# Tuning an antibody Fv against a bacterial N-acetyltransferase domain

The antibody covers a loop-rich surface of a bacterial N-acetyltransferase domain-containing protein. Proline- and glycine-rich loops run through the site, with aromatic side chains from helices on one side and charged residues on the other.

Target sequence: MEVLLQCKPFQDFSPFELYDNLRLRSDVFVMEQNCVFLDLDNKDQFCHHVLLYQNGVLEASARIVPPGVSYAEASIGRVVTSKVVRGTGLGKQLMQASIDHCQKLFGPGPIKIGAQVYARKFYENLGFEQAGDVYDEDGIDHIHMIRR

Starting Fv: VH: EVQLQQSGPELVQPGASVKISCKTSGYNFTYMFLHWVKQSHGKSLEWIGGIVILVGKASYKQSFKDKATLTVDKSSSTAYMELNSLTSEDSAVYYCATHSFRYWGQGTLVTVSA VL: DILLTQSPAILSVSPGERVSFSCRASQSIEKYLHWFQQRINGSPRLLIEYAKYALSGIPSRFSGSGSGTDFTLTINSVESEDIADYYCQQSEILRLTFGSGTKLEIK

Co-folded model of the target and the binder:
Amino acid sequence: MEVLLQCKPFQDFSPFELYDNLRLRSDVFVMEQNCVFLDLDNKDQFCHHVLLYQNGVLEASARIVPPGVSYAEASIGRVVTSKVVRGTGLGKQLMQASIDHCQKLFGPGPIKIGAQVYARKFYENLGFEQAGDVYDEDGIDHIHMIRR
Amino acid sequence: EVQLQQSGPELVQPGASVKISCKTSGYNFTYMFLHWVKQSHGKSLEWIGGIVILVGKASYKQSFKDKATLTVDKSSSTAYMELNSLTSEDSAVYYCATHSFRYWGQGTLVTVSA
Amino acid sequence: DILLTQSPAILSVSPGERVSFSCRASQSIEKYLHWFQQRINGSPRLLIEYAKYALSGIPSRFSGSGSGTDFTLTINSVESEDIADYYCQQSEILRLTFGSGTKLEIK
Repeated sequence: MEVLLQCKPFQDFSPFELYDNLRLRSDVFVMEQNCVFLDLDNKDQFCHHVLLYQNGVLEASARIVPPGVSYAEASIGRVVTSKVVRGTGLGKQLMQASIDHCQKLFGPGPIKIGAQVYARKFYENLGFEQAGDVYDEDGIDHIHMIRR
Repeated sequence: EVQLQQSGPELVQPGASVKISCKTSGYNFTYMFLHWVKQSHGKSLEWIGGIVILVGKASYKQSFKDKATLTVDKSSSTAYMELNSLTSEDSAVYYCATHSFRYWGQGTLVTVSA
Repeated sequence: DILLTQSPAILSVSPGERVSFSCRASQSIEKYLHWFQQRINGSPRLLIEYAKYALSGIPSRFSGSGSGTDFTLTINSVESEDIADYYCQQSEILRLTFGSGTKLEIK
């Protein structure tokens, strides 16, 4: 079992890597979660993308959003894992790598996320704290969380 | 260690323009976000705007949209703010700061002589 | 834009006294309120982020509290080095705003 984590800016994607990443997001958000929304929001071009491959197959992905784009804070979003790697601890590895790269890219500072409420405990174990009330986004309850 | 070094004081005439620099070190400039803040003598701090350096996208407080222009030079790790059509109301100290406000420049005094 | 109103404008206290700074927002900013110190001829210095979290190196006599619209910065026992202007700042929305400031004087 081989796991490969990569972090690259949008400009470094090959067309096939880009397609695979967007396909994974579509498979999870649209097909699995039934969340119909404009996933391609013109922010991906400004992001670094954290990609987790298992045995050569892209199985998890996140994007690192610069400060001033979504929030005043730096952010991590579009966090997806396939069913193949879900519950294996690889989602935590993806997020830890995303946090590490976020700090490498932007220096010391807070990270803000919009997390689905069901994942609150997962993000709390990574050092995030709830920072706001529950709000609806695309029909799913969310909370903002801050990692200091 | 992140450091922000601003250009020195400016004495300028009304109606002129001035360009203030903020040179960064100790971090990767391309991925920074920088705020610009005005402080008139004896008055509060006022957010002017900020710039996402990777893409050169600036955001401004409404009152500064026609006054200030934020730009960057990635090759020299330097951000700039240009103030146009200067009046005595533009006399102030101007600061640059990182996205979290944990690091600030030393300030640049701009004096618009009557 | 979100208006931040600080009161009072000037606080005059003796060394060792407890002092509190008030900041009120024109609408809820939840916990997205930060406190700065600015000594004469110095740049602003971030003290407290997200209402209550002191940055590394900030003396323990400084503390913050509040949420929603009403926020407080407290110095438990004022020292002479605390002579400064104090500002609150919100980051609830990207168009950031600062409060009017409170000047701390030592008698």

Every structure and binding change described here is computed, not measured. Binder residues carry H: for the heavy chain or L: for the light chain, and target residues have no prefix. Numbering is sequential along each chain. Each variant is built on the incumbent, the best design so far, and compared with it.

## L:Y53I and L:S91R

L:Y53, in CDR-L2, hydrogen-bonds to E129 and lies against R148, while L:S91, in CDR-L3, only grazes E73. Benchmarked against the starting design, the variant ranks far lower for predicted binding. No reliable pose emerges, so the loss of a ring cannot be separated from crowding by the long arginine.

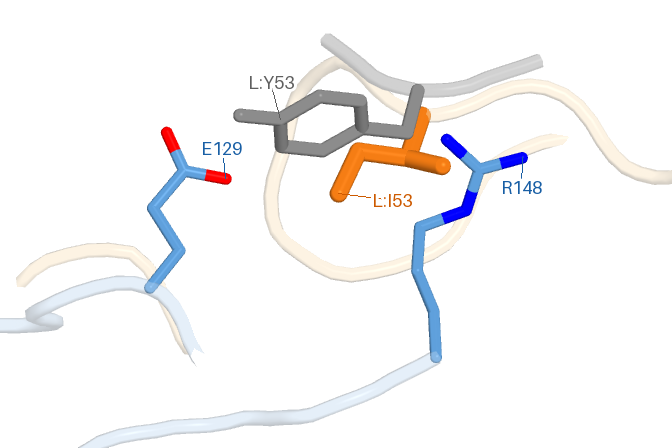
L:Y53I beside E129 and R148, with the old side chain gray, the new one orange and target residues blue. Here and below, any dashes link polar atoms that lie close in one sampled model; the description keeps to bonds found in a majority of the models.

## H:Y27F and H:V55R

H:Y27, in CDR-H1, packs along K104 to G107 and hydrogen-bonds to their backbone. H:V55, in CDR-H2, touches F46. With both substitutions, the Fv is predicted to bind about as before, and the incumbent stays. The phenylalanine contacts only F106 and G107, while the arginine keeps F46 and bonds to the Q45 backbone. Losses and gains may cancel.

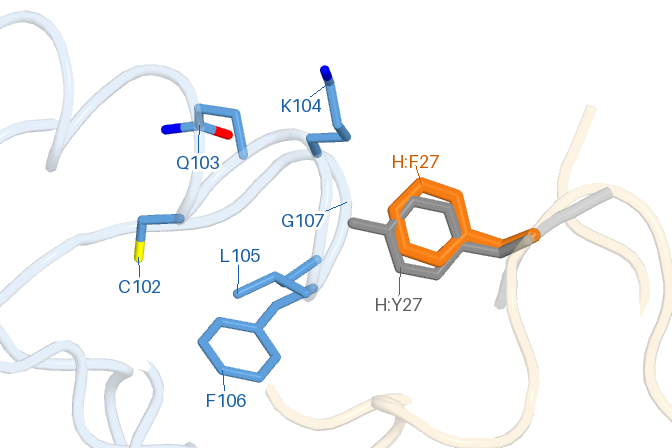
H:Y27F beside target residues C102 to G107.

## L:Y53D

Aspartate replaces the tyrosine that meets E129 and R148. The computed call is no real difference, and the substitution is not kept. L:D53 forms a salt bridge and a backbone hydrogen bond with R148, but sits close to the negative E129. Attraction to one neighbour probably offsets repulsion from the other.

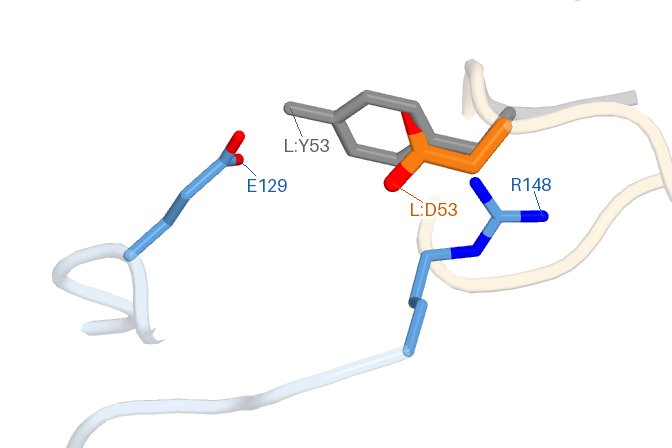
L:Y53D with E129 and R148.

## L:E49G

The framework residue L:E49 forms a salt bridge with R148. Set against the incumbent, the glycine variant is predicted to be far inferior, with no dependable pose. Glycine removes the charge and loosens the backbone, and either effect could matter.

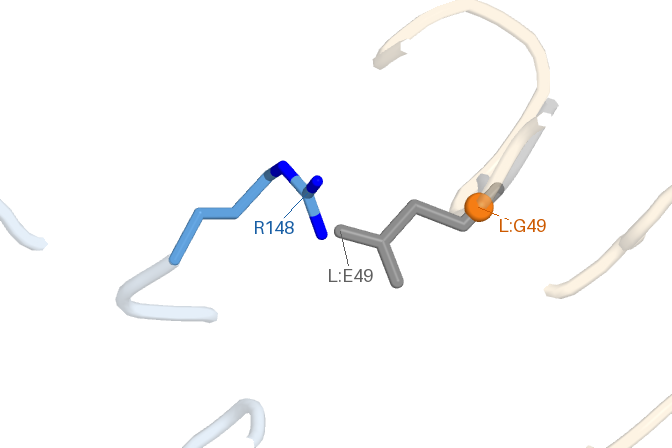
L:E49G near R148.

## H:S100T

H:S100, in CDR-H3, brushes the loop of P108, G109 and P110. In the threonine variant, predicted recognition improves, making it the new incumbent. The loop contact stays faint, although L:E30 now rests on G132. The contacts do not explain the gain; the branched side chain may steady CDR-H3.

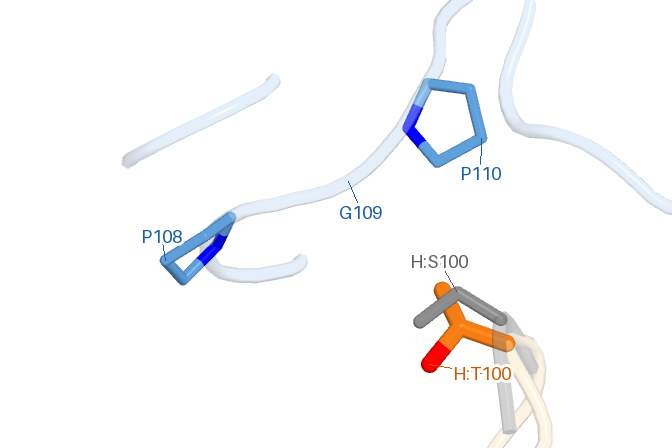
H:S100T beside P108, G109 and P110.

## H:F33I and L:E30Y

H:F33, in CDR-H1, lies on P67 and G68. L:E30, in CDR-L1, touches G132 and bonds to the D133 backbone. The variant ranks far below the incumbent for predicted binding and cannot be placed with confidence. Isoleucine may cover the loop less well than a flat ring, but the bulky tyrosine could also be responsible.

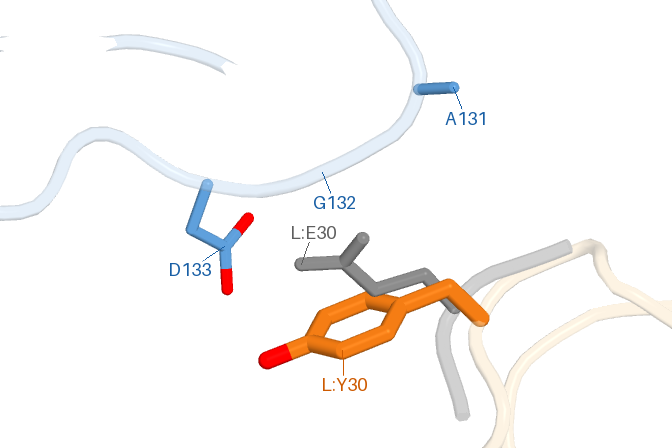
L:E30Y beside A131, G132 and D133.

## L:Y50D

L:Y50, in CDR-L2, hydrogen-bonds to E73 and packs among E73, P110, I146 and R148. With aspartate here, the Fv is expected to bind far less readily, and its pose is unresolved. The substitution removes a broad packing surface and probably brings a negative charge near E73.

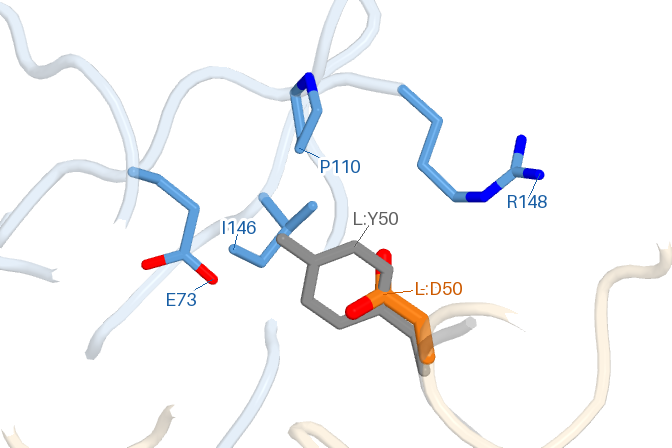
L:Y50D laid onto the earlier design's pose, with E73, P110, I146 and R148.

## H:H99N

H:H99, in CDR-H3, rests against P67 and F106. For asparagine, the predicted call is far worse, and no credible pose results. An amide can mimic some of histidine's hydrogen bonding, but likely cannot replace its ring against these nonpolar neighbours.

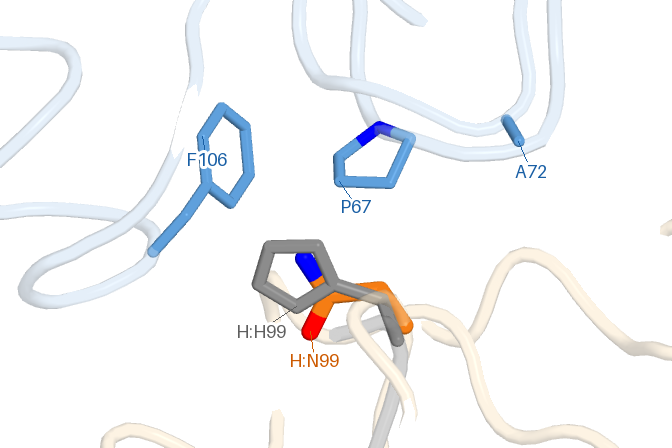
H:H99N with P67, A72 and F106.

## H:V55T and L:Y50H

H:V55 contacts F46, and L:Y50 reaches E73, P110, I146 and R148. Compared with the incumbent, the variant's modelled binding is far inferior, and its placement uncertain. Since L:Y50D is damaging alone, the shorter histidine is a reasonable suspect, though a threonine hydroxyl beside F46 may contribute.

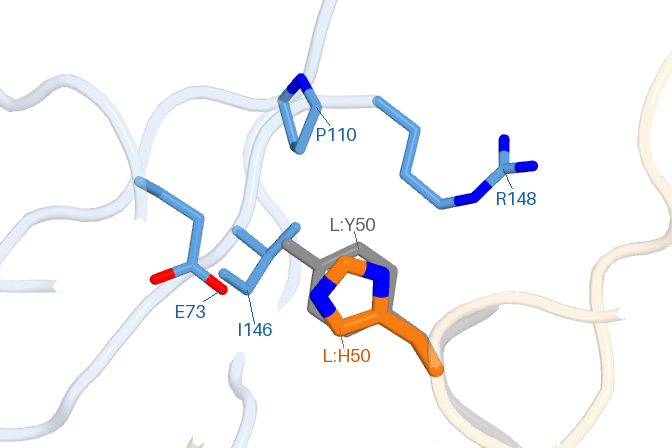
L:Y50H laid onto the earlier design's pose, with E73, P110, I146 and R148.

## H:F33Y and L:S91G

H:F33 covers P67 and G68, while L:S91 lightly touches A72 and E73. Predicted recognition is far poorer than in the incumbent, with no trustworthy pose. The added hydroxyl may fit badly, or glycine may loosen CDR-L3; this pair cannot distinguish the two.

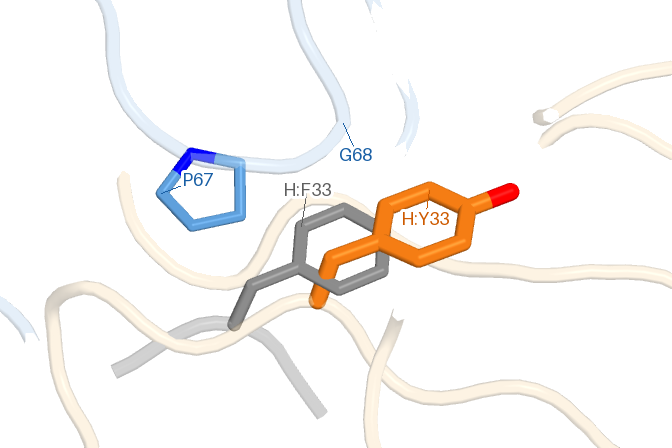
H:F33Y with P67 and G68.

## L:Y53H and L:L94A

In the incumbent, L:Y53 leans on R148, and L:L94, in CDR-L3, contacts G68, Y71 and A72. The variant ranks far lower for computed binding and settles into no clear pose. Both side chains shrink, so lost packing at either site is plausible.

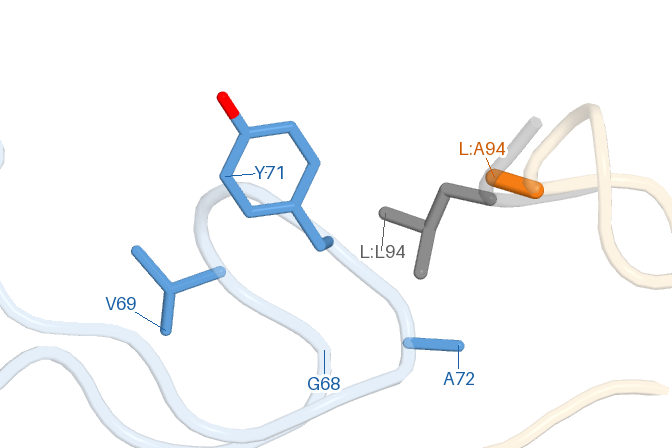
L:L94A with G68, V69, Y71 and A72.

## H:L54I and L:Y53F

H:L54, in CDR-H2, now only skims F46, and L:Y53 lies on R148. With these substitutions, the Fv is predicted to bind more readily, and both pass into the incumbent.

The pose shifts. H:I54 packs against F46 and P66, and L:F53 against E129 and R148. H:F33 gains A72, H:T100 gains P110 and H:Y31 trades L105 for P66, while L:Y32 loses A131 and I146. A closer overall fit may explain the gain, which neither substitution can claim alone.

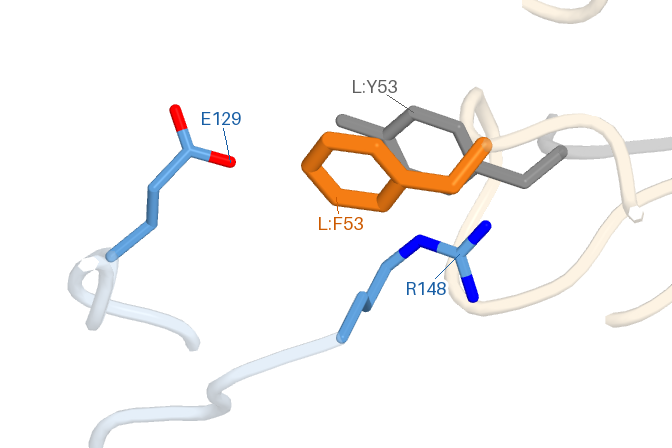
L:Y53F with E129 and R148.

## H:F33Y

H:F33 now contacts P67, G68 and A72, and tyrosine is tested alone. The predicted call is worse, so phenylalanine stays. The new ring keeps P67 and G68 but loses A72, suggesting that this snug site accommodates a hydroxyl poorly.

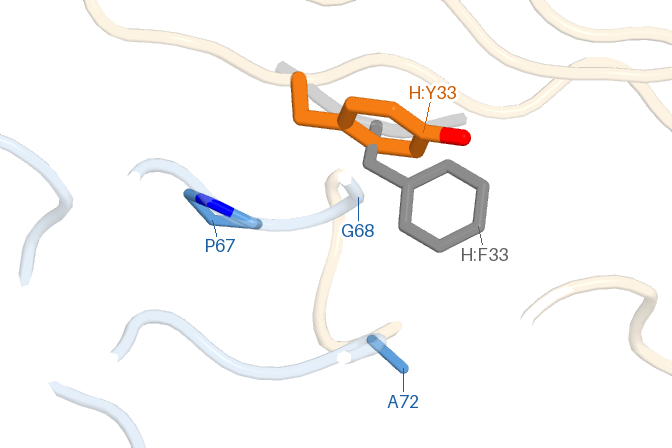
H:F33Y with P67, G68 and A72.

## H:Y103F

H:Y103, in CDR-H3, makes only glancing contact with P108. Set against the incumbent, the variant's predicted binding is essentially indistinguishable, and it is not adopted. Phenylalanine makes no persistent target contact, as befits a peripheral position.

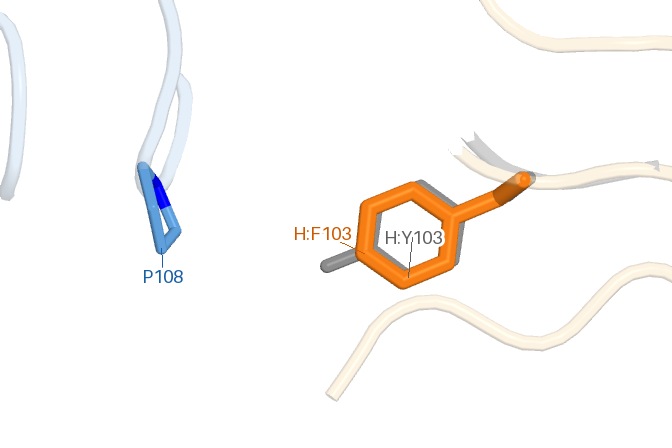
H:Y103F near P108.

## H:F33S and L:E30N

H:F33 packs on P67, G68 and A72, while L:E30 sits near the like-charged D133. Predicted recognition is far poorer in this variant. Serine bonds to the P67 backbone but gives up the ring's packing, and asparagine merely brushes A131 to D133. A new hydrogen bond and relief from repulsion apparently cannot repay the lost contact, although the two substitutions are not separated.

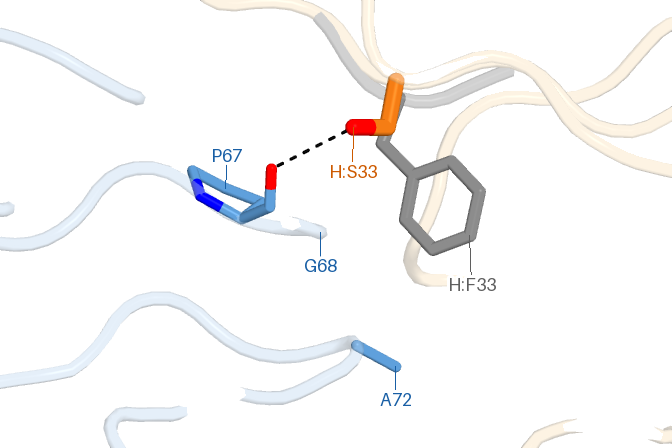
H:F33S with P67, G68 and A72.

## H:Y27I and H:Y31F

In CDR-H1, H:Y27 touches F106 and G107, and H:Y31 touches H48, P66 and F106. The variant ranks about equally for predicted binding, leaving the incumbent in place. H:F31 keeps the same neighbours, whereas H:I27 scarcely reaches F106. Neither the hydroxyl at H:31 nor the ring at H:27 appears essential.

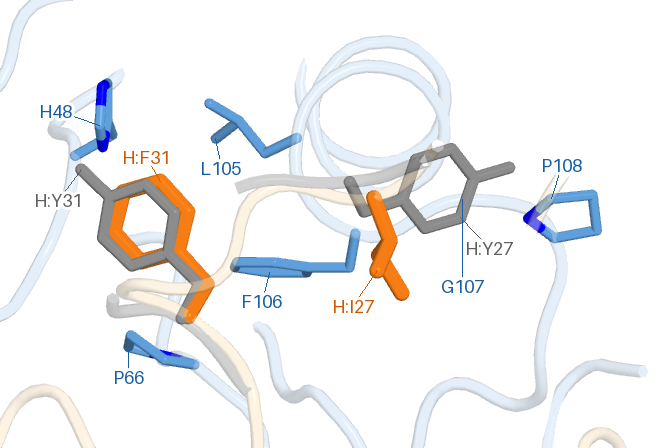
H:Y31F and H:Y27I with H48, P66 and L105 to P108.

## H:V55I and L:Y32F

H:V55 contacts F46, while L:Y32, in CDR-L1, packs against K112 and hydrogen-bonds to it. The substituted Fv is predicted to bind more readily and becomes the incumbent.

H:I55 reaches V69 as well as F46. L:F32 gives up the hydrogen bond but nestles among K112, A131, H144 and I146, and neighbouring L:K31 forms a backbone-to-backbone hydrogen bond with A131. Broader packing probably outweighs the lost bond, though each substitution's share is unknown.

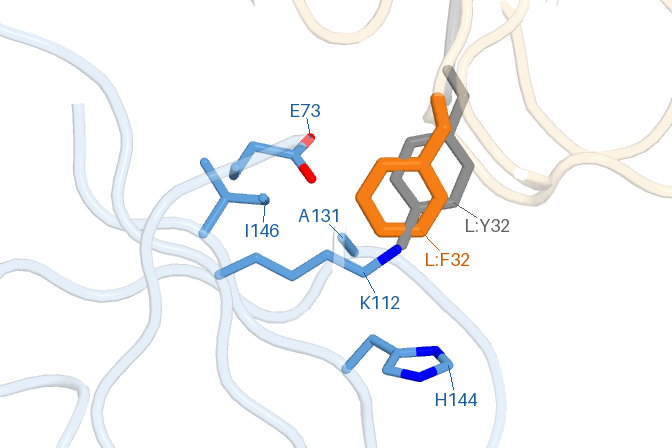
L:Y32F with E73, K112, A131, H144 and I146.

## The resulting design

The best design carries H:L54I, H:V55I, H:S100T, L:Y32F and L:Y53F. Its predicted binding is far better than the starting design's, and its interface is modelled with confidence.

Final Fv: VH: EVQLQQSGPELVQPGASVKISCKTSGYNFTYMFLHWVKQSHGKSLEWIGGIVIIIGKASYKQSFKDKATLTVDKSSSTAYMELNSLTSEDSAVYYCATHTFRYWGQGTLVTVSA VL: DILLTQSPAILSVSPGERVSFSCRASQSIEKFLHWFQQRINGSPRLLIEYAKFALSGIPSRFSGSGSGTDFTLTINSVESEDIADYYCQQSEILRLTFGSGTKLEIK

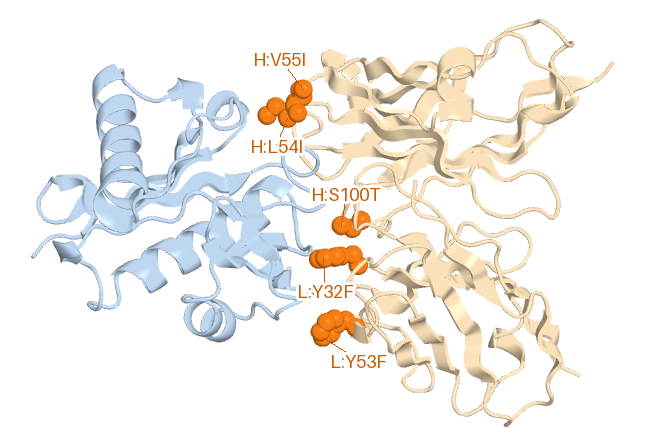
The final complex, with the target pale blue, the binder pale orange and side chains that differ from the start as orange spheres.

## What the predictions favor on this target

On the heavy chain, the predictions favor rings against the loop around P67: phenylalanine at H:33 and histidine at H:99. Isoleucines at H:54 and H:55 suit the nonpolar patch of F46, P66 and V69, and threonine is preferred to serine at H:100. H:27 and H:103 appear more tolerant.

On the light chain, they favor glutamate at L:49 to pair with R148, and tyrosine at L:50 to pack broadly while bonding to E73. Phenylalanine fits at L:32, beside K112 and I146, and at L:53, across E129 and R148. Like the isoleucines, these phenylalanines are supported only as members of pairs.

The changes to avoid are those that strip the side chain from L:49, shrink the rings at L:50, H:33 or H:99, or add a hydroxyl at H:33. New salt bridges and hydrogen bonds do not reliably help. The predictions favor keeping the charged and aromatic anchors and refining the nonpolar fit around them with small changes in shape.